# Reshaping a minibinder's interface with ferredoxin

The starting design is a 94-residue minibinder that rests two strands and two helices against a ferredoxin from *Neobacillus cucumis*.

Target sequence: MTKKFTIVDRDTCIACGACFVSAPEVFEYDDDGISFVYLDKNQGNVEIPEESIEDVIEAYDGCPSGSIKISNEPFNSDPGKFE

Starting binder sequence: DNSLKLIAVEEIDGVPVEFFRDGNGVIARFTMRKNGKTYAYILYLYERNGRPMASLELPSSNSRKEALRVLKEHRNVKYKIVRRLKRKFRKARQ

Computed backbone of the complex, before any changes:
């Protein structure tokens, strides 16, 4: 089945905290409130755990700045890789 | 109808958390203390145009950055609060 990866575009994140509320097992925020993928320090190379996929989709759909990215391939630390 | 309805008060790792229902949305309201200061937090899960949305509001903070840092220092309890809120959100939507 399809593997999924996620990364935060930290340059466009507006520090709203919403992605942590949507998917607390995947996202965290730094001391400035900017979100990142906790799983691998925002490299976008660790497969999203199956039990968290729906929450990550919620975070993606709900991000006000469009900063959450999802792909079937690893991002290699580049949130714009598939855009 | 935007009437808030208190649906539970739960103590999570020593933190009293008020949970409200706002239509199909749910809210968690709680406070944290640090250095004699009290920081208030409102976590909100709701729908906009049929899409699930989240927000974190900081109604009494001198600084958004400081309030977020204080909450981050309590990672375990903030995680548990969000998990409880998400469970209530799922029930409210279904």
């Amino acid at each position: 089945m399809t593997k999924k990866f996620t990364i935060v575009d930290r340059d466009t994140c507006i520090a709203c905290g919403a992605c942590f509320v949507s998917a607390p097992e995947v996202f965290e925020y730094d001391d400035d409130g900017i979100s990142f993928v906790y799983l691998d320090k925002n490299q976008g190379n660790v497969e999203i755990p199956e039990e968290s996929i729906e929450d990550v989709i919620e975070a993606y759909d709900g991000c006000p700045s469009g900063s959450i990215k999802i792909s079937n391939e690893p991002f290699n630390s580049d949130p714009g890789k598939f855009e | 109808d935007n009437s808030l309805k208190l649906i539970a008060v739960e103590e999570i790792d020593g933190v009293p958390v008020e949970f409200f229902r706002d239509g199909n949305g749910v809210i968690a309201r709680f406070t944290m203390r640090k250095n004699g200061k009290t920081y208030a937090y409102i976590l909100y899960l709701y729908e906009r145009n049929g899409r699930p949305m989240a927000s974190l509001e900081l109604p009494s903070s001198n600084s958004r950055k400081e309030a977020l840092r204080v909450l981050k220092e309590h990672r375990n309890v903030k995680y548990k609060i969000v998990r409880r809120l998400k469970r209530k959100f799922r029930k409210a939507r279904q």

Binder strands 4 and 5 cover the target helix around Val21 and reach toward its Glu58, Asp61 and Gly62. Binder helix 1 lies along target residues Tyr29 to Asp32. Helix 2 crosses the target's Phe20 and Pro24 and forms salt bridges with its Glu25, Glu28, Asp55 and Glu58.

All structures and binding effects described here are computed, not measured. Each variant is built on, and compared with, the baseline: the best design so far.

## L56M+R69K

Predicted binding is stronger with L56M+R69K, and this variant becomes the baseline. On strand 5, methionine lies against target Gly17 as leucine did. On helix 1, lysine only grazes target Asp31, like the arginine before it. These contacts explain little, and neither change can be credited alone.

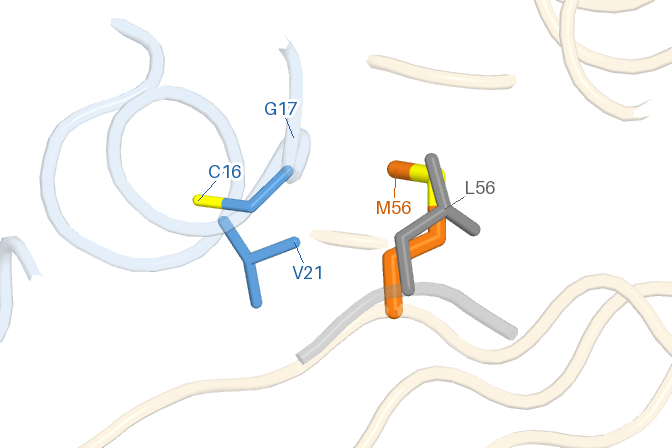
L56M near target Cys16, Gly17 and Val21, with the old side chain gray, the new one orange and target residues blue. Throughout, dashed lines are the polar contacts of just the one model drawn; some don't hold up in repeat predictions, and the text doesn't count them.

## S55H+K86T

S55H+K86T makes predicted binding far weaker, and is dropped. The variant has no reliable modelled position on the target. In the baseline, Lys86 on helix 2 hydrogen-bonds to the backbone of target Ser22 and pairs with target Asp55 and Glu58, which short, neutral threonine is unlikely to reproduce. Histidine may also crowd strand 5, where Ser55 skims target Ala18 and Val21.

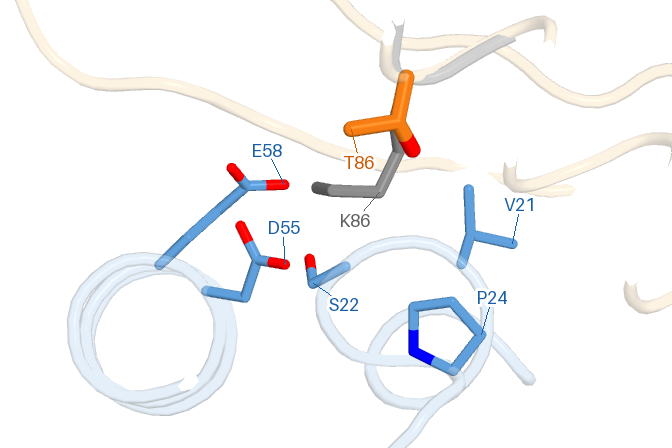
K86T, overlaid on the earlier design's pose, with target Val21, Ser22, Pro24, Asp55 and Glu58.

## L71T

With L71T, predicted affinity is much lower, so leucine stays. Leu71 on helix 1 only brushes target Tyr29, yet the threonine variant cannot be placed with confidence. So slight a contact hardly explains this. Perhaps polar, β-branched threonine unsettles the helix or its packing within the binder.

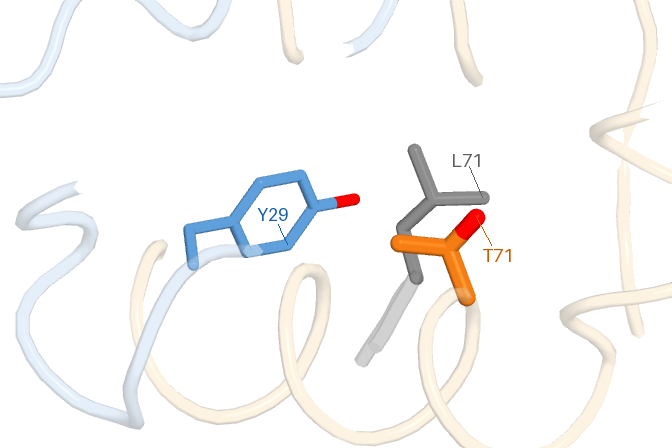
L71T beside target Tyr29.

## P52R+K69Y

P52R+K69Y leaves predicted affinity about the same and is not kept. Pro52 on strand 5 rests against target Glu58. Arginine retains that contact, adds salt bridges to target Asp55 and Glu58, and hydrogen-bonds to the backbone of target Glu54. Tyr69 leans more fully on target Asp31 than lysine did. Added contacts need not bring a net gain.

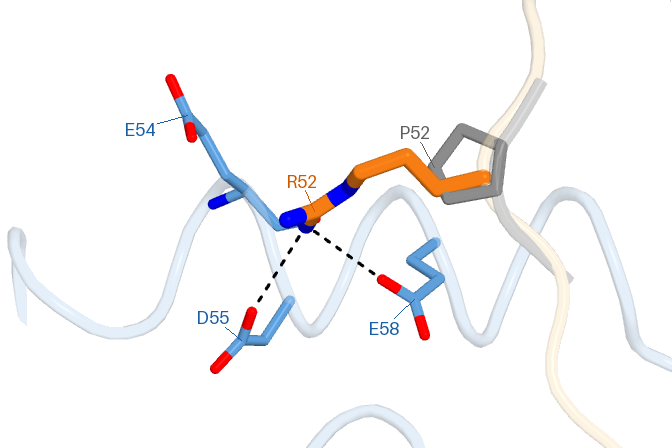
P52R with target Glu54, Asp55 and Glu58.

## M53R+V82A

Predicted affinity is higher for M53R+V82A, the new baseline. Arg53 on strand 5 keeps methionine's contact with target Gly62 and adds a salt bridge to target Asp61. On helix 2, the smaller Ala82 still meets target Phe20 and Pro24 but releases target Val21, which binder Leu43 now touches. Better charge pairing, a closer fit or both may be responsible.

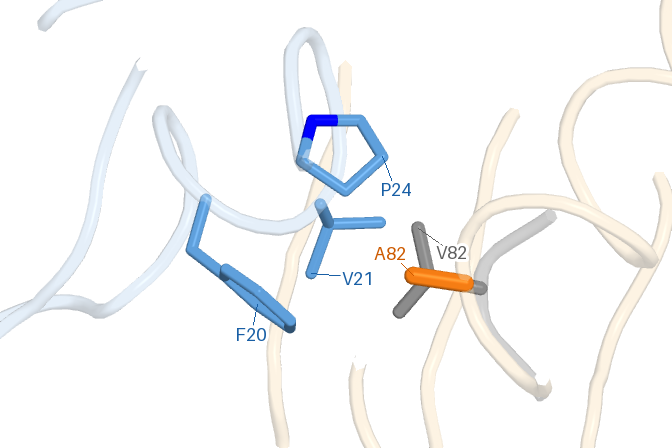
V82A with target Phe20, Val21 and Pro24.

## R53M+K78A

R53M+K78A gives far weaker predicted binding and is discarded. Restoring Met53 removes the salt bridge to target Asp61. On helix 2, Ala78 still touches target Phe20 but loses lysine's contact with target Tyr29 and its salt bridge to target Glu28. Binder Ala82 also slips off that phenylalanine. Lysine seems well suited here, offering both a greasy stem and a charged tip, though its share of the loss is not isolated.

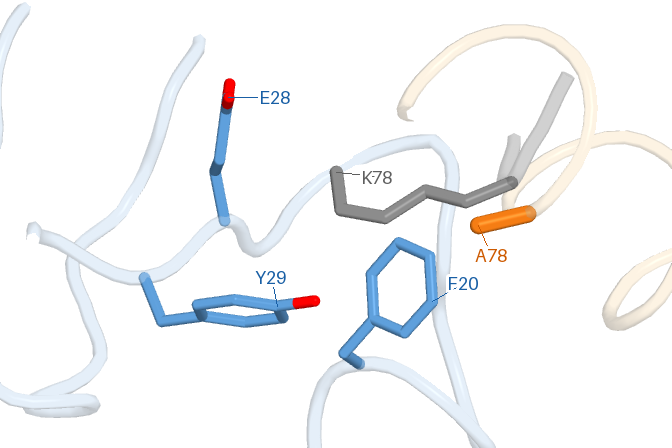
K78A with target Phe20, Glu28 and Tyr29.

## R51W+R75Y

Predicted binding is weaker with R51W+R75Y, so both arginines remain. On strand 5, Trp51 trades a salt bridge to target Asp61 for a glancing touch, and binder Arg53 loses its bridge to the same aspartate. On helix 2, Arg75 pairs with target Glu28 and lies against target Tyr38, whereas Tyr75 makes no lasting contact. Neutral rings appear to be poor substitutes beside these acids.

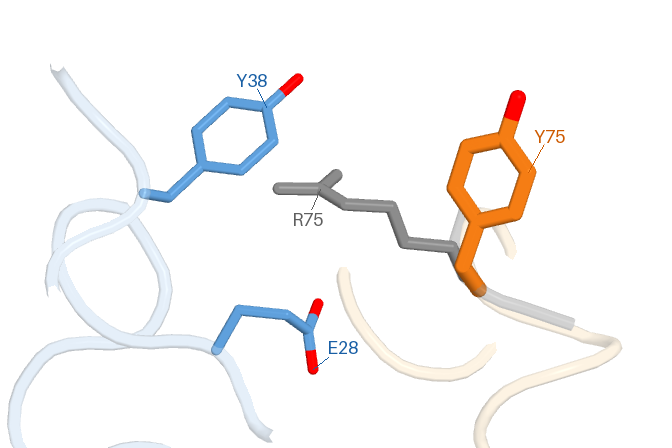
R75Y with target Glu28 and Tyr38.

## Y44R+M56H

The Y44R+M56H variant has lower predicted affinity and is set aside. Arg44 on strand 4 skims target Val21 as tyrosine did, and His56 preserves methionine's contacts with target Gly17 and Val21. Elsewhere, binder Arg53 loses its bridge to target Asp61, and binder Lys86 leaves target Pro24. The more polar side chains may fit this nonpolar patch less well.

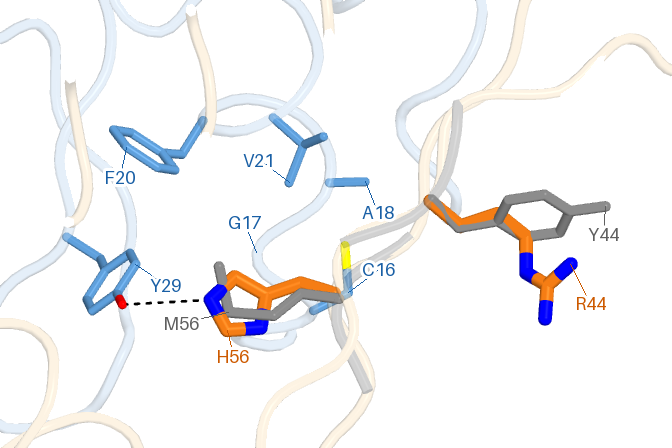
M56H and Y44R with target Cys16, Gly17, Ala18, Phe20, Val21 and Tyr29.

## L45H

L45H makes predicted binding stronger and joins the baseline. Like leucine, His45 on strand 4 sits against target Val21, but it also hydrogen-bonds to that residue's backbone. This plausibly accounts for the gain: the ring keeps the packing while supplying a polar partner. Binder Arg53 also settles against target Asp61, while binder Ala54 and Lys86 lose touch with target Ala18 and Pro24, respectively.

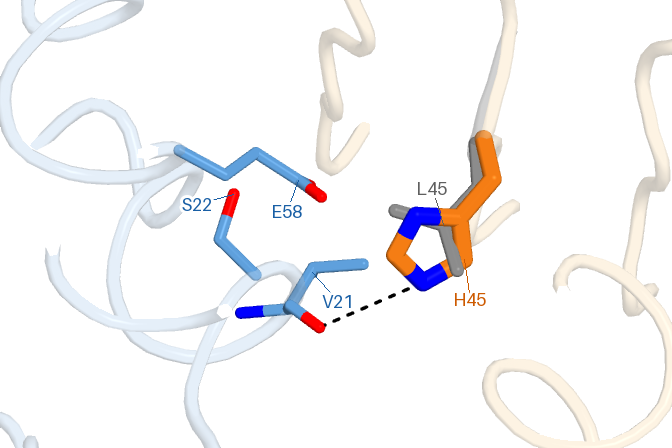
L45H with target Val21, Ser22 and Glu58.

## R75L

Predicted affinity is far lower with R75L, which is not carried forward. Leucine loses both the salt bridge to target Glu28 and the contact with target Tyr38, as tyrosine did earlier. This single change shows that Arg75 matters in its own right, probably through its reach and positive charge.

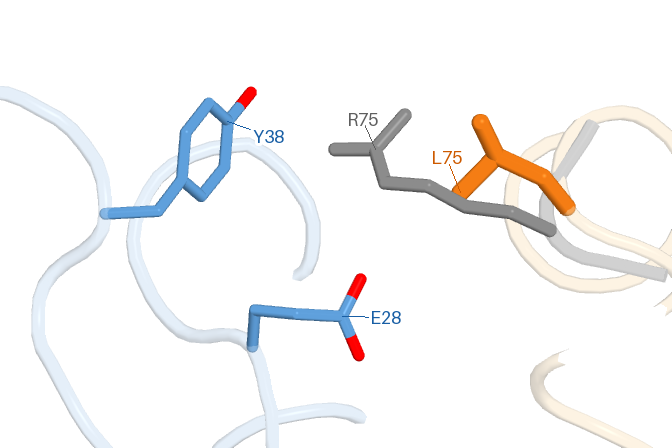
R75L with target Glu28 and Tyr38.

## K69R

Restoring arginine with K69R leaves predicted binding essentially unchanged, so the baseline stands. Lys69 has no consistent contact, while Arg69 hydrogen-bonds to the backbone of target Asp31. This position seems tolerant, hinting that the earlier L56M+R69K gain owed more to methionine, although the baseline has changed since.

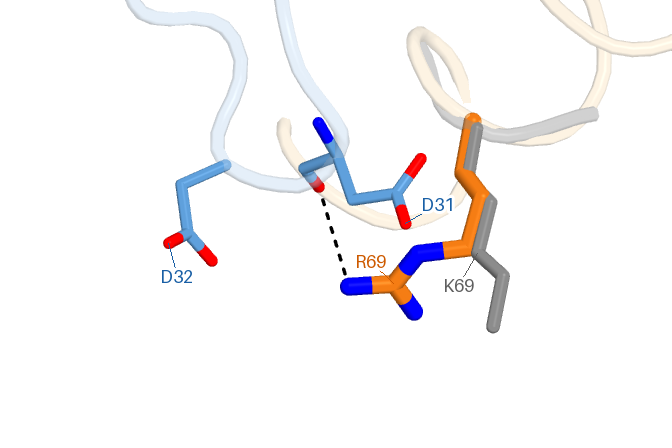
K69R with target Asp31 and Asp32.

## K72S+R90M

For K72S+R90M, predicted binding is much weaker, and neither change is kept. Lys72 on helix 1 lies along target Tyr29 and Asp30 and pairs with target Asp31; serine only grazes the tyrosine. On helix 2, Met90 gives up arginine's salt bridge to target Asp55. Binder Leu68 also loses its backbone hydrogen bond to target Tyr29, and binder Arg75 detaches from target Glu28 and Tyr38. Removing these charges appears to loosen neighboring contacts too.

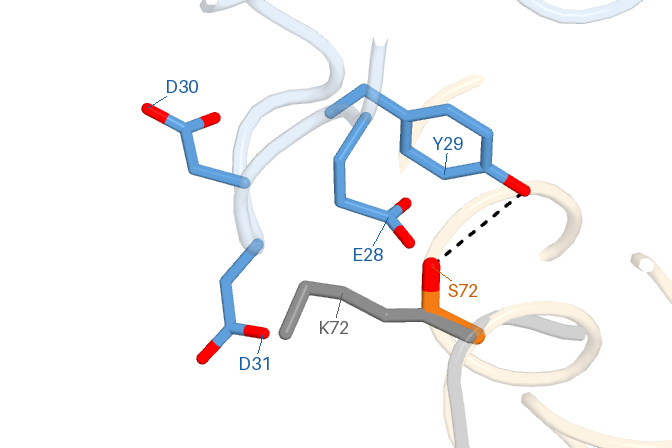
K72S with target Glu28, Tyr29, Asp30 and Asp31.

## K72R

K72R yields about the same predicted affinity, and lysine is retained. Arginine preserves the contacts with target Tyr29 and Asp30 and the salt bridge to target Asp31, adding a hydrogen bond to the tyrosine's backbone. Either long, positive side chain seems to serve.

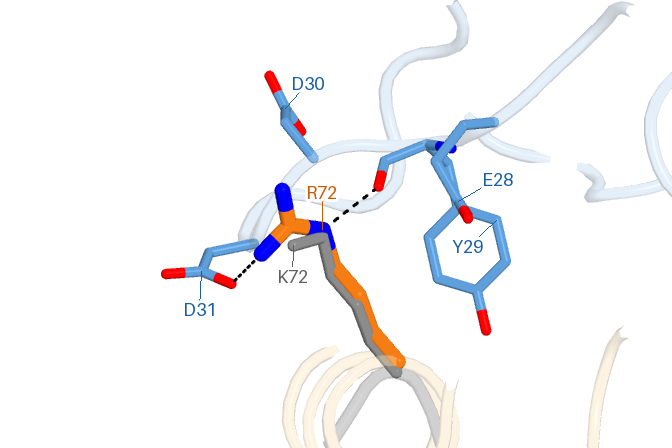
K72R with target Glu28, Tyr29, Asp30 and Asp31.

## L43F

Predicted binding is similar with L43F, so leucine remains. On strand 4, phenylalanine keeps the contact with target Val21 and extends to target Phe20. The site evidently has room for a larger hydrophobic group without rewarding it.

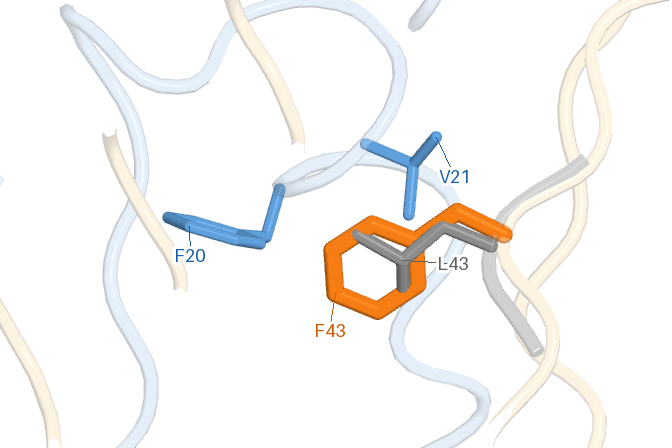
L43F with target Phe20 and Val21.

## K65R+Y79R

K65R+Y79R makes little difference to predicted affinity and is not adopted. Arg65 on helix 1 maintains lysine's salt bridge to target Asp32. On helix 2, Tyr79 covers target Pro24 and Glu25 and hydrogen-bonds to the glutamate, whereas arginine only brushes target Phe20, Pro24 and Tyr38. Binder Arg75 also leaves target Tyr38. Added positive charge might offset these losses, but the contacts do not settle it.

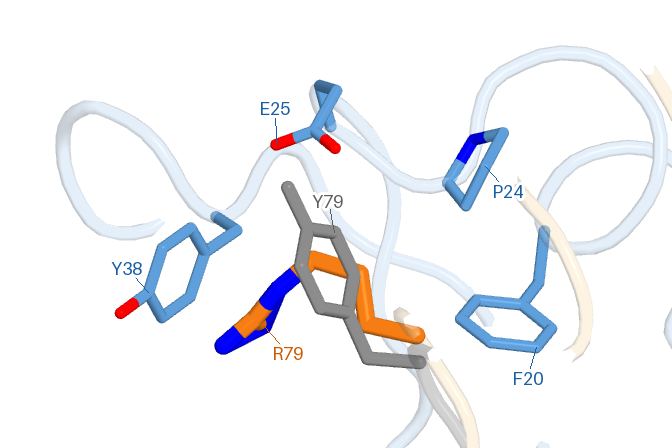
Y79R with target Phe20, Pro24, Glu25 and Tyr38.

## K72R+N76E

Predicted affinity is lower with K72R+N76E, and the baseline is unchanged. Arg72 still pairs with target Asp31 but moves from target Tyr29 and Asp30 to Glu28. On helix 2, neither Asn76 nor Glu76 holds a contact. The binder shifts, and its Tyr44 and Tyr46 take over target Val21 from its Leu43 and His45. Since K72R alone is neutral, N76E is the likely cause, perhaps through repulsion from the acidic target surface.

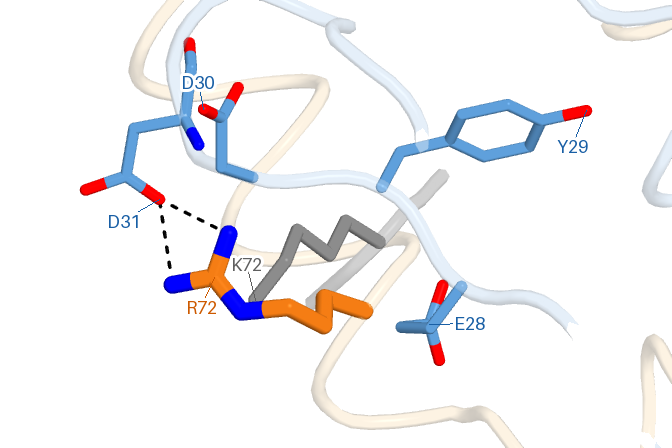
K72R with target Glu28, Tyr29, Asp30 and Asp31.

## The final design

The best design carries L45H+M53R+L56M+R69K+V82A. Its predicted binding is far stronger than that of the starting design, and its interface is modelled with confidence.

Final binder sequence: DNSLKLIAVEEIDGVPVEFFRDGNGVIARFTMRKNGKTYAYILYHYERNGRPRASMELPSSNSRKEALKVLKEHRNVKYKIARRLKRKFRKARQ

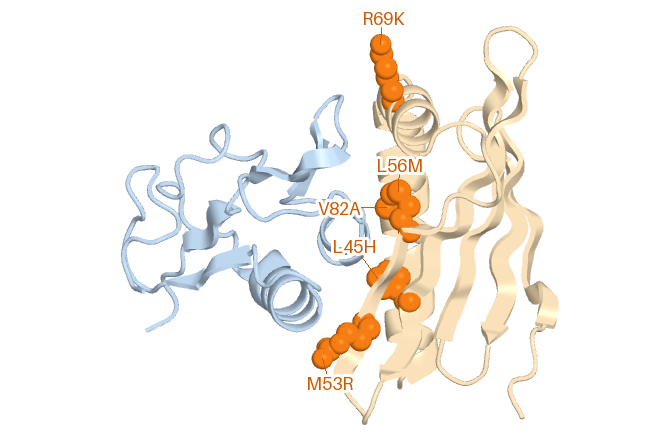
The whole final complex, with the target pale blue, the binder pale orange and side chains that differ from the start as orange spheres.

## What this target wants from a binder

The predictions favor a nonpolar center surrounded by long, positive side chains. Binder Leu43, Ala54, Met56 and Ala82 cover the target patch formed by Gly17, Phe20, Val21 and Pro24. Binder His45 adds a hydrogen bond to the backbone of target Val21, the only gain traced to a single change.

Around that center, the best-supported charge is binder Arg75, facing target Glu28. Paired changes also favor keeping binder Lys78 near that glutamate, Arg51 and Arg53 near target Asp61, lysine or arginine at binder position 72 for target Asp31, and binder Lys86 and Arg90 near target Asp55. Binder Lys65 and Arg83 complete the rim at target Asp32 and Glu25, while binder Arg64 and Leu68 hydrogen-bond to the target backbone.

The predictions argue against neutralizing this rim, placing an acid at binder position 76, or replacing binder Leu71 with threonine despite its slight contact. Extra contacts at binder positions 43, 52, 69 and 72 bring no clear predicted benefit in the variants tried.